The target is a putative zinc-binding protein from an Omnitrophica bacterium.

Target sequence: MPIGNGETLIFTCAGASHVGQAANQAGVQLMHQQDGSLFCLAALTAEIPEKTARTRAAGVLVAIDGCEDHCCRRALERAGFVPSVHVVATDIGILKKPDKPHMGEDVHRIVQKVQAGLHALVR

Starting minibinder sequence: SARDRRFLRFLRRLLRRLEDPRESFSADDLRTIRAFAENHLRFRPPQFTPVLREILRAVQRAVDAQ

This is the structural model for those sequences.
Amino acid sequence: MPIGNGETLIFTCAGASHVGQAANQAGVQLMHQQDGSLFCLAALTAEIPEKTARTRAAGVLVAIDGCEDHCCRRALERAGFVPSVHVVATDIGILKKPDKPHMGEDVHRIVQKVQAGLHALVR
Amino acid sequence: SARDRRFLRFLRRLLRRLEDPRESFSADDLRTIRAFAENHLRFRPPQFTPVLREILRAVQRAVDAQ
Repeated sequence: MPIGNGETLIFTCAGASHVGQAANQAGVQLMHQQDGSLFCLAALTAEIPEKTARTRAAGVLVAIDGCEDHCCRRALERAGFVPSVHVVATDIGILKKPDKPHMGEDVHRIVQKVQAGLHALVR
Repeated sequence: SARDRRFLRFLRRLLRRLEDPRESFSADDLRTIRAFAENHLRFRPPQFTPVLREILRAVQRAVDAQ
């Protein structure tokens, strides 16, 4: 069942850092698990009309940021959207620069946190 | 429409949960619900405004109780 009156759209920070890549991979994983559709943040900043309209029609907006800069959330807000669920990888203890990246574990932790946020709307 | 009726039922269920004293909502939960309701106030037709405003009032009461 869609939450609200539309899609769950997932936007990610896709920066080059470990946490940026983990955020993006979490968005991909959520899409594969059918928790939402990974959507293009760049299309909103480029003001692509069809993508903007689809974002206005969404039921839930999810923003996944890698670090405290909150680039994904800030970009959404500049485009006129407030994310309903906002997860920041460093807020849940994921390291920006791990010696040996444990990408799978980090991605899983982000996915779980997003799912908890979505649960608040459906329970 | 059928879609609109489903969304109204969803919103009324959410409001009932917020008003149920047996339910527990974390600060994160309340921020999520607030942002959800505010987004829909901006973008949904005005027939949804009364229930969305009730949801926002219920969220504020829950925040104040923490």

All structures and outcomes here are computed predictions, and none has been checked by measurement.

The first design makes the binder substitutions F10->L, N39->L and R42->Y, and computed binding goes down sharply. In the parent sequence (the best one so far), F10 on helix 1 rests against target I3 and G4. On helix 2, N39 grazes target L61 and V82, and R42 hydrogen-bonds to the backbone of target G80. The variant has no reliable placement on the target, so lost aromatic packing and a lost backbone bond are only candidate explanations.

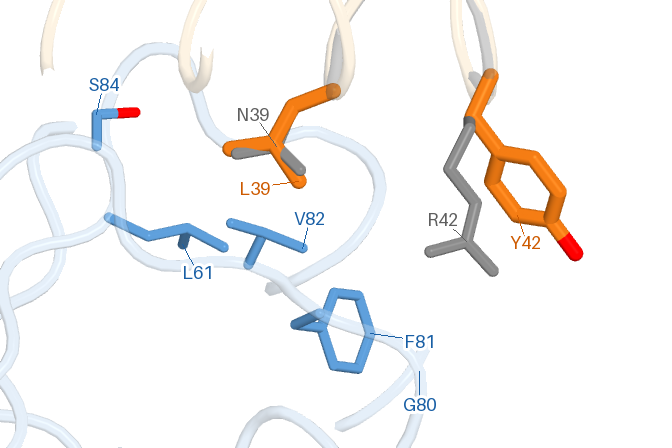
R42->Y and N39->L overlaid on the parent pose near target L61, G80 and V82, with old side chains gray, new ones orange and target residues blue. Only one of the repeated predictions is pictured each time, with dashes for its possible hydrogen bonds; some don't hold up in repeat predictions, and the text doesn't count them.

T32->H, on helix 2, sends computed binding far down. The threonine sits against target L121, and with histidine there the model cannot settle on a complex. A larger, more polar ring probably fits poorly against this leucine.

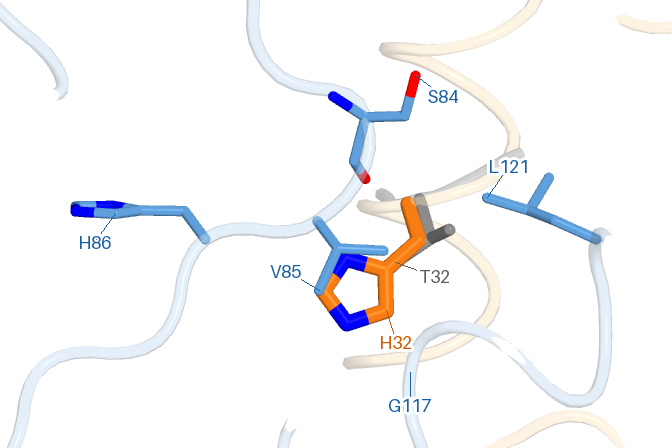
T32->H with target S84, H86, G117 and L121.

With R13->W, R17->F and N39->Y, computed binding goes down steeply. Binder R13 and N39 make only glancing contacts, but R17 on helix 1 hydrogen-bonds to the backbone of target A120 and R123. A phenylalanine side chain cannot donate those bonds. That may be the problem, although no dependable structure emerges and the other new aromatics could also contribute.

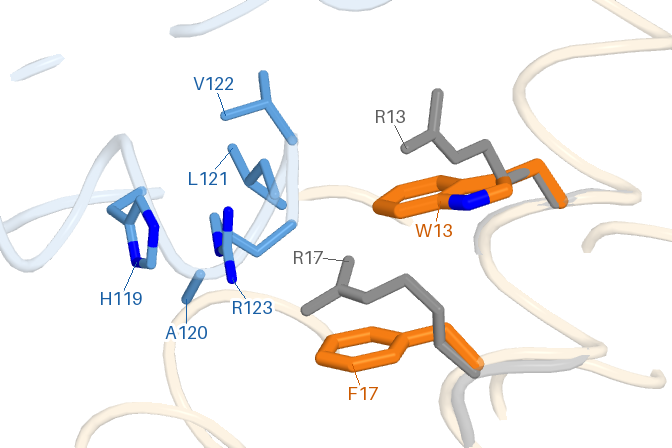
R17->F and R13->W overlaid on the parent pose beside target H119 through R123.

Combining D4->R, R13->E and N39->G also takes computed binding a long way down. The original residues only skim the target, at N5, V122 and L61/V82 respectively, so their contacts do not explain why the variant lacks a clear binding mode. Glycine may destabilize helix 2, or the charge reversals may disturb helix 1.

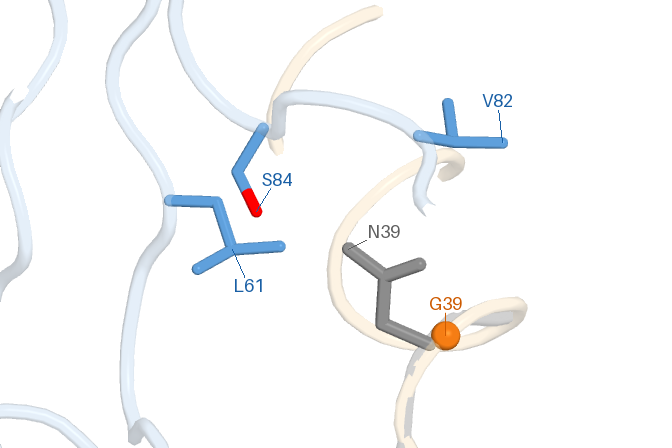
N39->G overlaid on the parent pose near target L61, V82 and S84.

The next design carries L14->F, R17->M and F43->Y, and computed binding drops heavily. Binder L14 lightly touches target A120 and L121, while F43 on helix 2 lies against target R56 and F81. Methionine gives up the hydrogen-bonding group of R17, and the other substitutions add bulk. With no trustworthy complex to inspect, I cannot say which matters most.

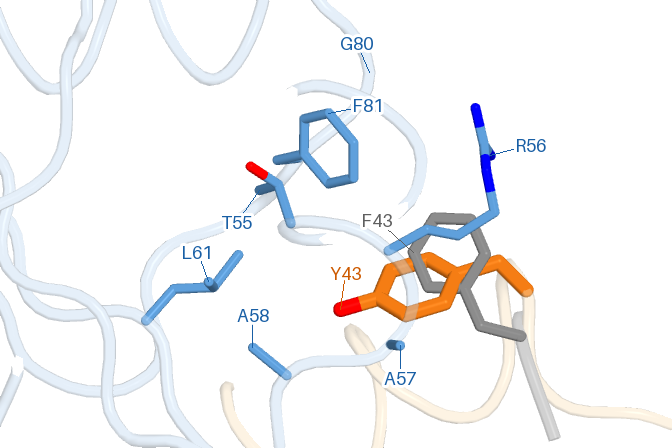
F43->Y with target R56, A57, G80 and F81.

For R44->W, in the loop after helix 2, computed binding goes down by a wide margin. The arginine hydrogen-bonds to the backbone of target R56, whereas tryptophan leans on target N5. Packing against a polar asparagine is apparently a poor exchange for that bond.

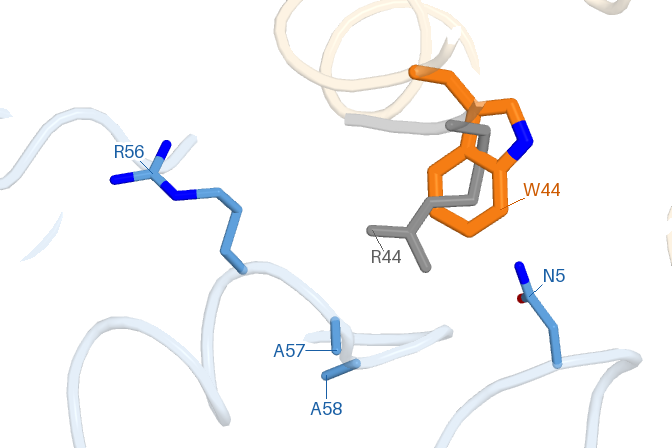
R44->W with target N5, R56, A57 and A58.

F36->Y leaves computed binding about level. On helix 2, tyrosine keeps the phenylalanine's packing against target V60 and L121 and also reaches S84. Elsewhere, target R123 gains packing from binder F25 and a salt bridge from D29. The site seems to accept either aromatic ring, but the added contacts bring no clear benefit, and the parent sequence keeps F36.

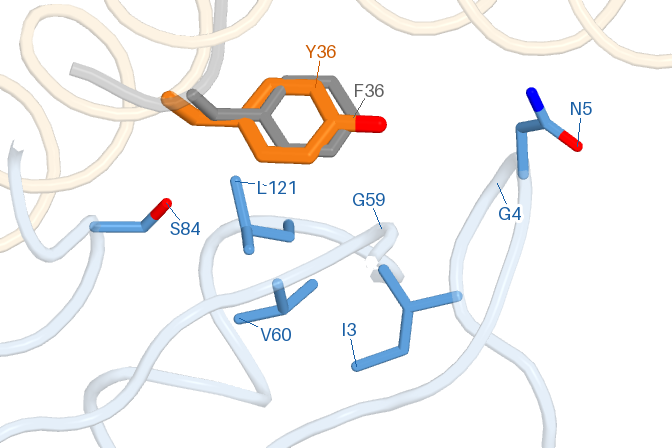
F36->Y with target G4, V60, S84 and L121.

When F10->T, R17->Q and T32->Y go in together, computed binding falls sharply. The model finds no convincing arrangement of the two chains. Tyrosine may crowd target L121, as suspected for histidine at the same position. However, this design also removes the ring beside target I3 and G4 and the arginine that bonds to the target's C-terminal backbone.

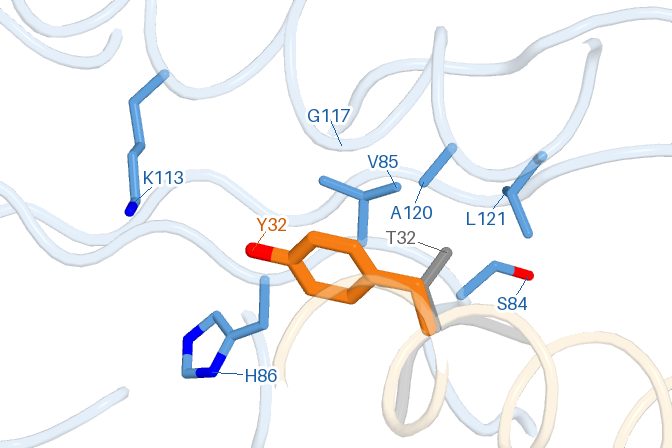
T32->Y with target S84, G117, A120 and L121.

F7->E, L14->K and D29->L bring computed binding far down. In the parent sequence, F7 on helix 1 covers target G4 and N5, and D29 on helix 2 rests on target A120. The variant's placement is uncertain. Replacing hydrophobic side chains with charges is a plausible cause, especially as binder position 14 lies near the nonpolar target residues A120 and L121.

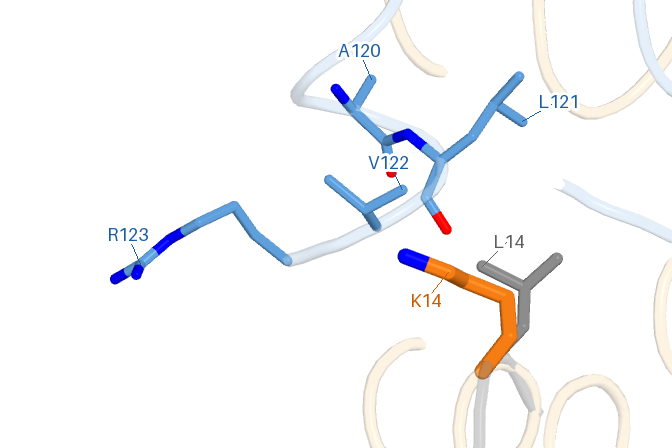
L14->K overlaid on the parent pose beside target A120 through R123.

With R44->K, computed binding goes down. Lysine keeps the positive charge but loses the hydrogen bond to the backbone of target R56, and merely brushes target N5 and A57. Binder F25 and D29 pick up contacts with target R123 without making up the difference. Together with the tryptophan result, this suggests that the site depends on arginine's reach and hydrogen-bonding geometry, which charge alone cannot supply.

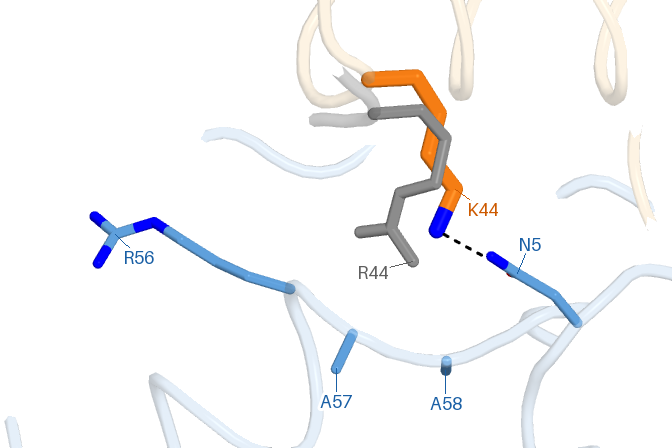
R44->K with target N5, R56, A57 and A58.

Next come R3->K, F7->L and A35->S, and computed binding goes up. On helix 1, K3 hydrogen-bonds through its backbone to target N5, where R3 simply packed, and L7 maintains the contact with target G4 and N5. On helix 2, S35 sits against target S84 as alanine did. Binder R6 also gains a hydrogen bond to target N5, and D29 a salt bridge to target R123.

The extra hydrogen bonding around target N5 may be what helps, since the same salt bridge appeared earlier without an improvement. No single substitution can take the credit, and all three pass into the new parent sequence.

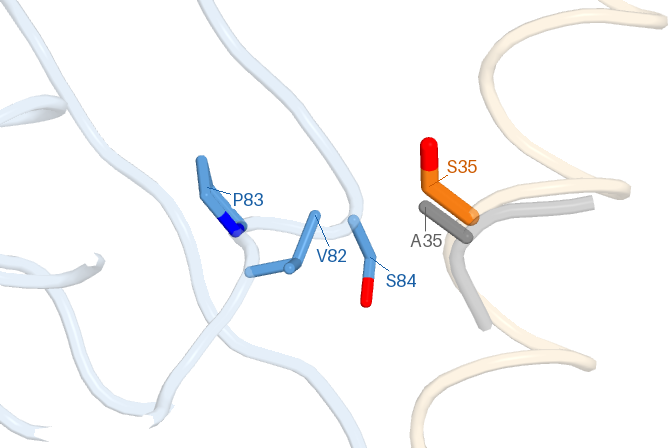
A35->S with target V82, P83 and S84.

On that background, S35->N moves computed binding up again. Serine contacts target S84, while the longer asparagine reaches V82 as well. It probably covers this stretch of target loop more fully while remaining polar enough to suit the exposed backbone. N35 is carried forward in the parent sequence.

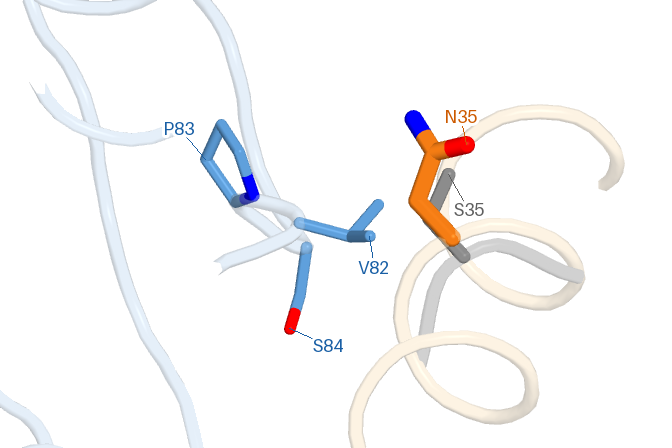
S35->N with target V82, P83 and S84.

After L14->W, computed binding goes down steeply. Tryptophan presses against target L121 and hydrogen-bonds to its backbone, where leucine made only faint contact. Binder N35 also gains a bond to the backbone of target P83, and F36 reaches target I3. But binder R17 loses its bonds to the backbone of target A120 and L121, and K3 loses its bond to target N5. The bulky indole seems to displace R17 and shift the binder, creating contacts worth less than those it disrupts.

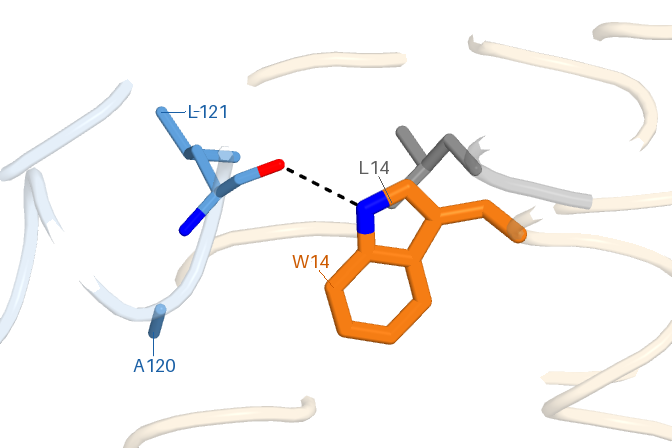
L14->W with target A120 and L121.

A design with L7->I, R13->Y and R17->E, all on helix 1, shows a large drop in computed binding. Binder R17 lies near the like charge of target R123, so glutamate might look attractive. Yet a carboxylate cannot donate hydrogen bonds to the backbone carbonyls of target A120 and L121. That explanation remains tentative, because the complex is poorly defined and two other residues change.

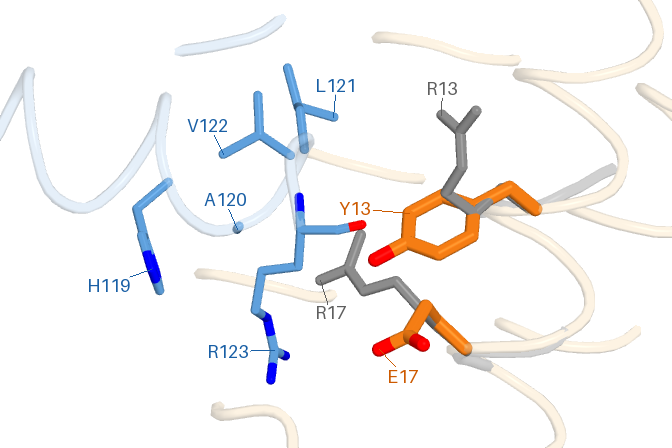
R17->E and R13->Y overlaid on the parent pose beside target H119 through R123.

L14->Y, H40->N and F43->D push computed binding far down. In the parent sequence, H40 on helix 2 hydrogen-bonds to the backbone of target G59, and F43 nestles against target R56 and F81. Asparagine may fall short of that bond, aspartate offers no comparable nonpolar surface, and position 14 again receives a large ring. No credible pose is available to distinguish these possibilities.

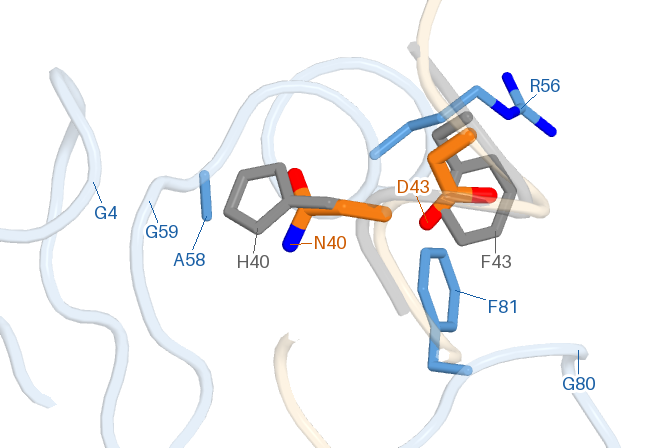
F43->D and H40->N overlaid on the parent pose near target R56, G59 and F81.

The single substitution F36->S makes computed binding go down drastically. The ring spans target G4, V60, S84 and L121 in the parent sequence, and without it the binder cannot be placed reliably. Serine likely leaves a gap over the hydrophobic V60 and L121. Since tyrosine was tolerated earlier, the missing ring is a better explanation than the added hydroxyl.

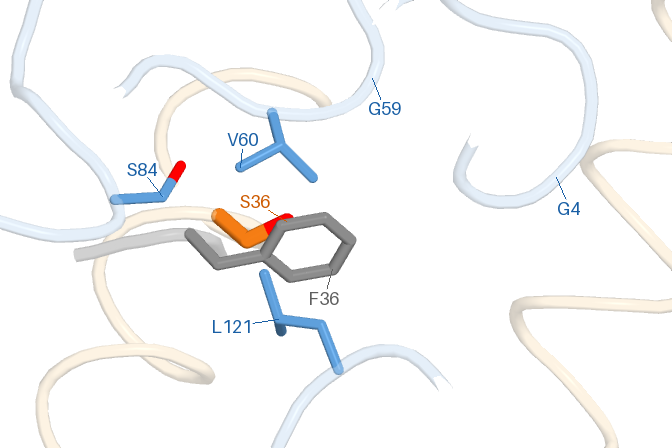
F36->S with target G4, V60, S84 and L121.

With K3->I, F25->E and R42->W, computed binding is sharply down. Binder I3 still touches target N5 but lacks the backbone hydrogen bond. W42 holds no stable contact, whereas R42 bonded to the backbone of target G80 and lay against V82. Binder L7, F10 and R17 also lose interactions with target N5, G4 and L121, respectively. The loop residue E25 does form a salt bridge with target R123, but that appears too little to offset such widespread losses.

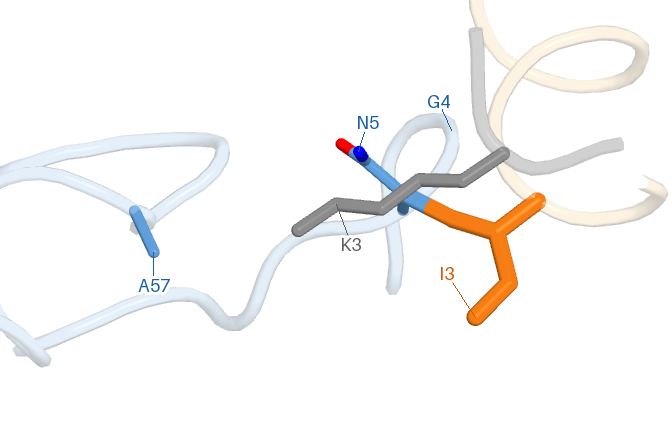
K3->I with target G4, N5 and A57.

Introducing R17->T, D28->M and N39->M lowers computed binding greatly. Each substitution replaces a polar anchor. In the parent sequence, R17 bonds to the target's C-terminal backbone, D28 on helix 2 pairs with target K113, and N39 now hydrogen-bonds to the backbone of target V82. Short threonine and nonpolar methionines are unlikely to reproduce those interactions, though the predicted complex is too uncertain to show what is lost.

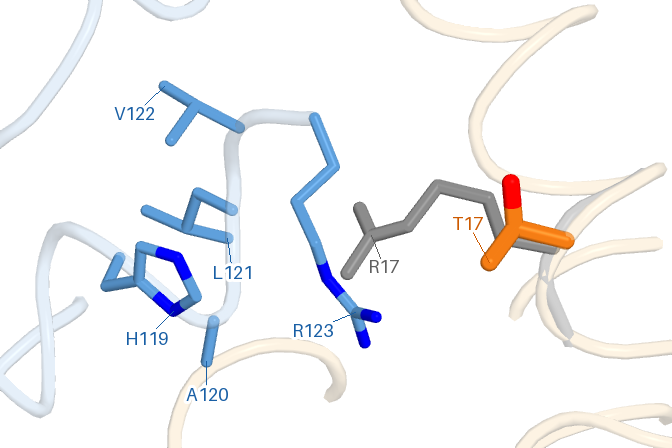
R17->T overlaid on the parent pose beside target H119 through R123.

E38->I, on helix 2, takes computed binding down. Isoleucine packs against target V82, which glutamate hardly reached, but binder N39 loses its own packing there. Binder F36 also loses contact with target G4, and K3 its bond to target N5. The new side chain may compete with its neighbor and nudge the binder out of position, and the substitution is not kept.

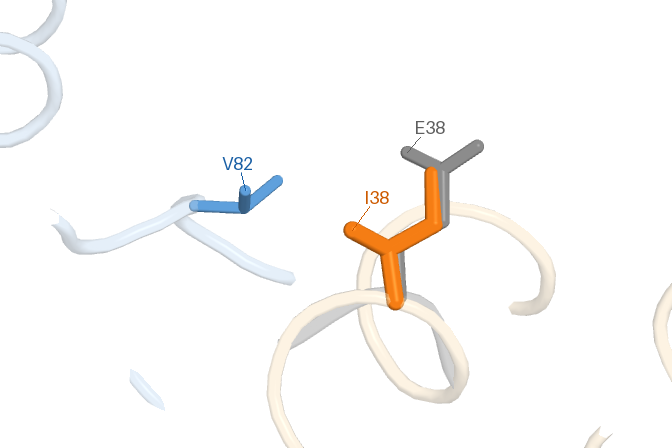
E38->I with target V82.

The best design overall carries R3->K, F7->L and A35->N, the last reached by way of serine. Its computed binding is far above that of the starting sequence, and its interface is predicted with confidence.

Final sequence: SAKDRRLLRFLRRLLRRLEDPRESFSADDLRTIRNFAENHLRFRPPQFTPVLREILRAVQRAVDAQ

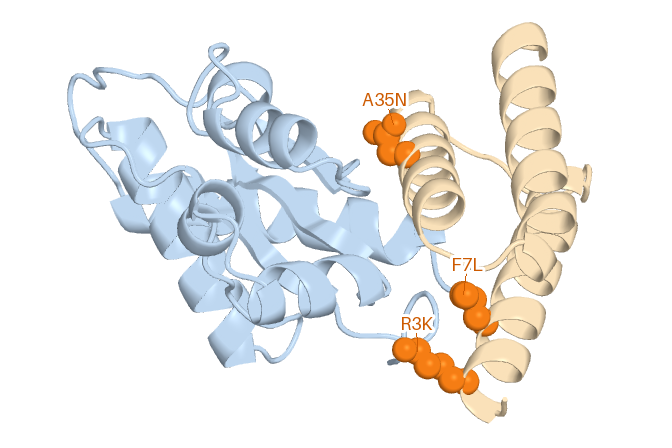
The whole final complex, with the target pale blue, the binder pale orange and the side chains from R3->K, F7->L and A35->N as orange spheres.

For this target, the predictions favor a hydrophobic center surrounded by hydrogen bonds to exposed backbone. The center calls for an aromatic ring at binder position 36, over target V60 and L121, and a compact residue such as threonine at 32. Binder F10 extends the packing to target I3 and G4, and F43 to target R56 and F81, although neither was changed alone.

Around that center, the predictions favor arginine at binder position 44 for the backbone of target R56, and asparagine at 35 against target V82 and S84. Binder R17, N39, H40 and R42 supply further bonds to the target backbone, while D28 and E23 pair with target K113 and R123. Binder K3, R6 and L7 gather around target N5. Support for these last two groups comes from modelled contacts and, for most, combined substitutions, so their individual needs are less certain.

The changes to avoid, as far as the predictions go, are shrinking position 36, adding bulk at 14 or 32, and replacing side chains that donate hydrogen bonds to the target backbone. New contacts, such as those from W14 or I38, can lower computed binding when they come at the expense of existing ones.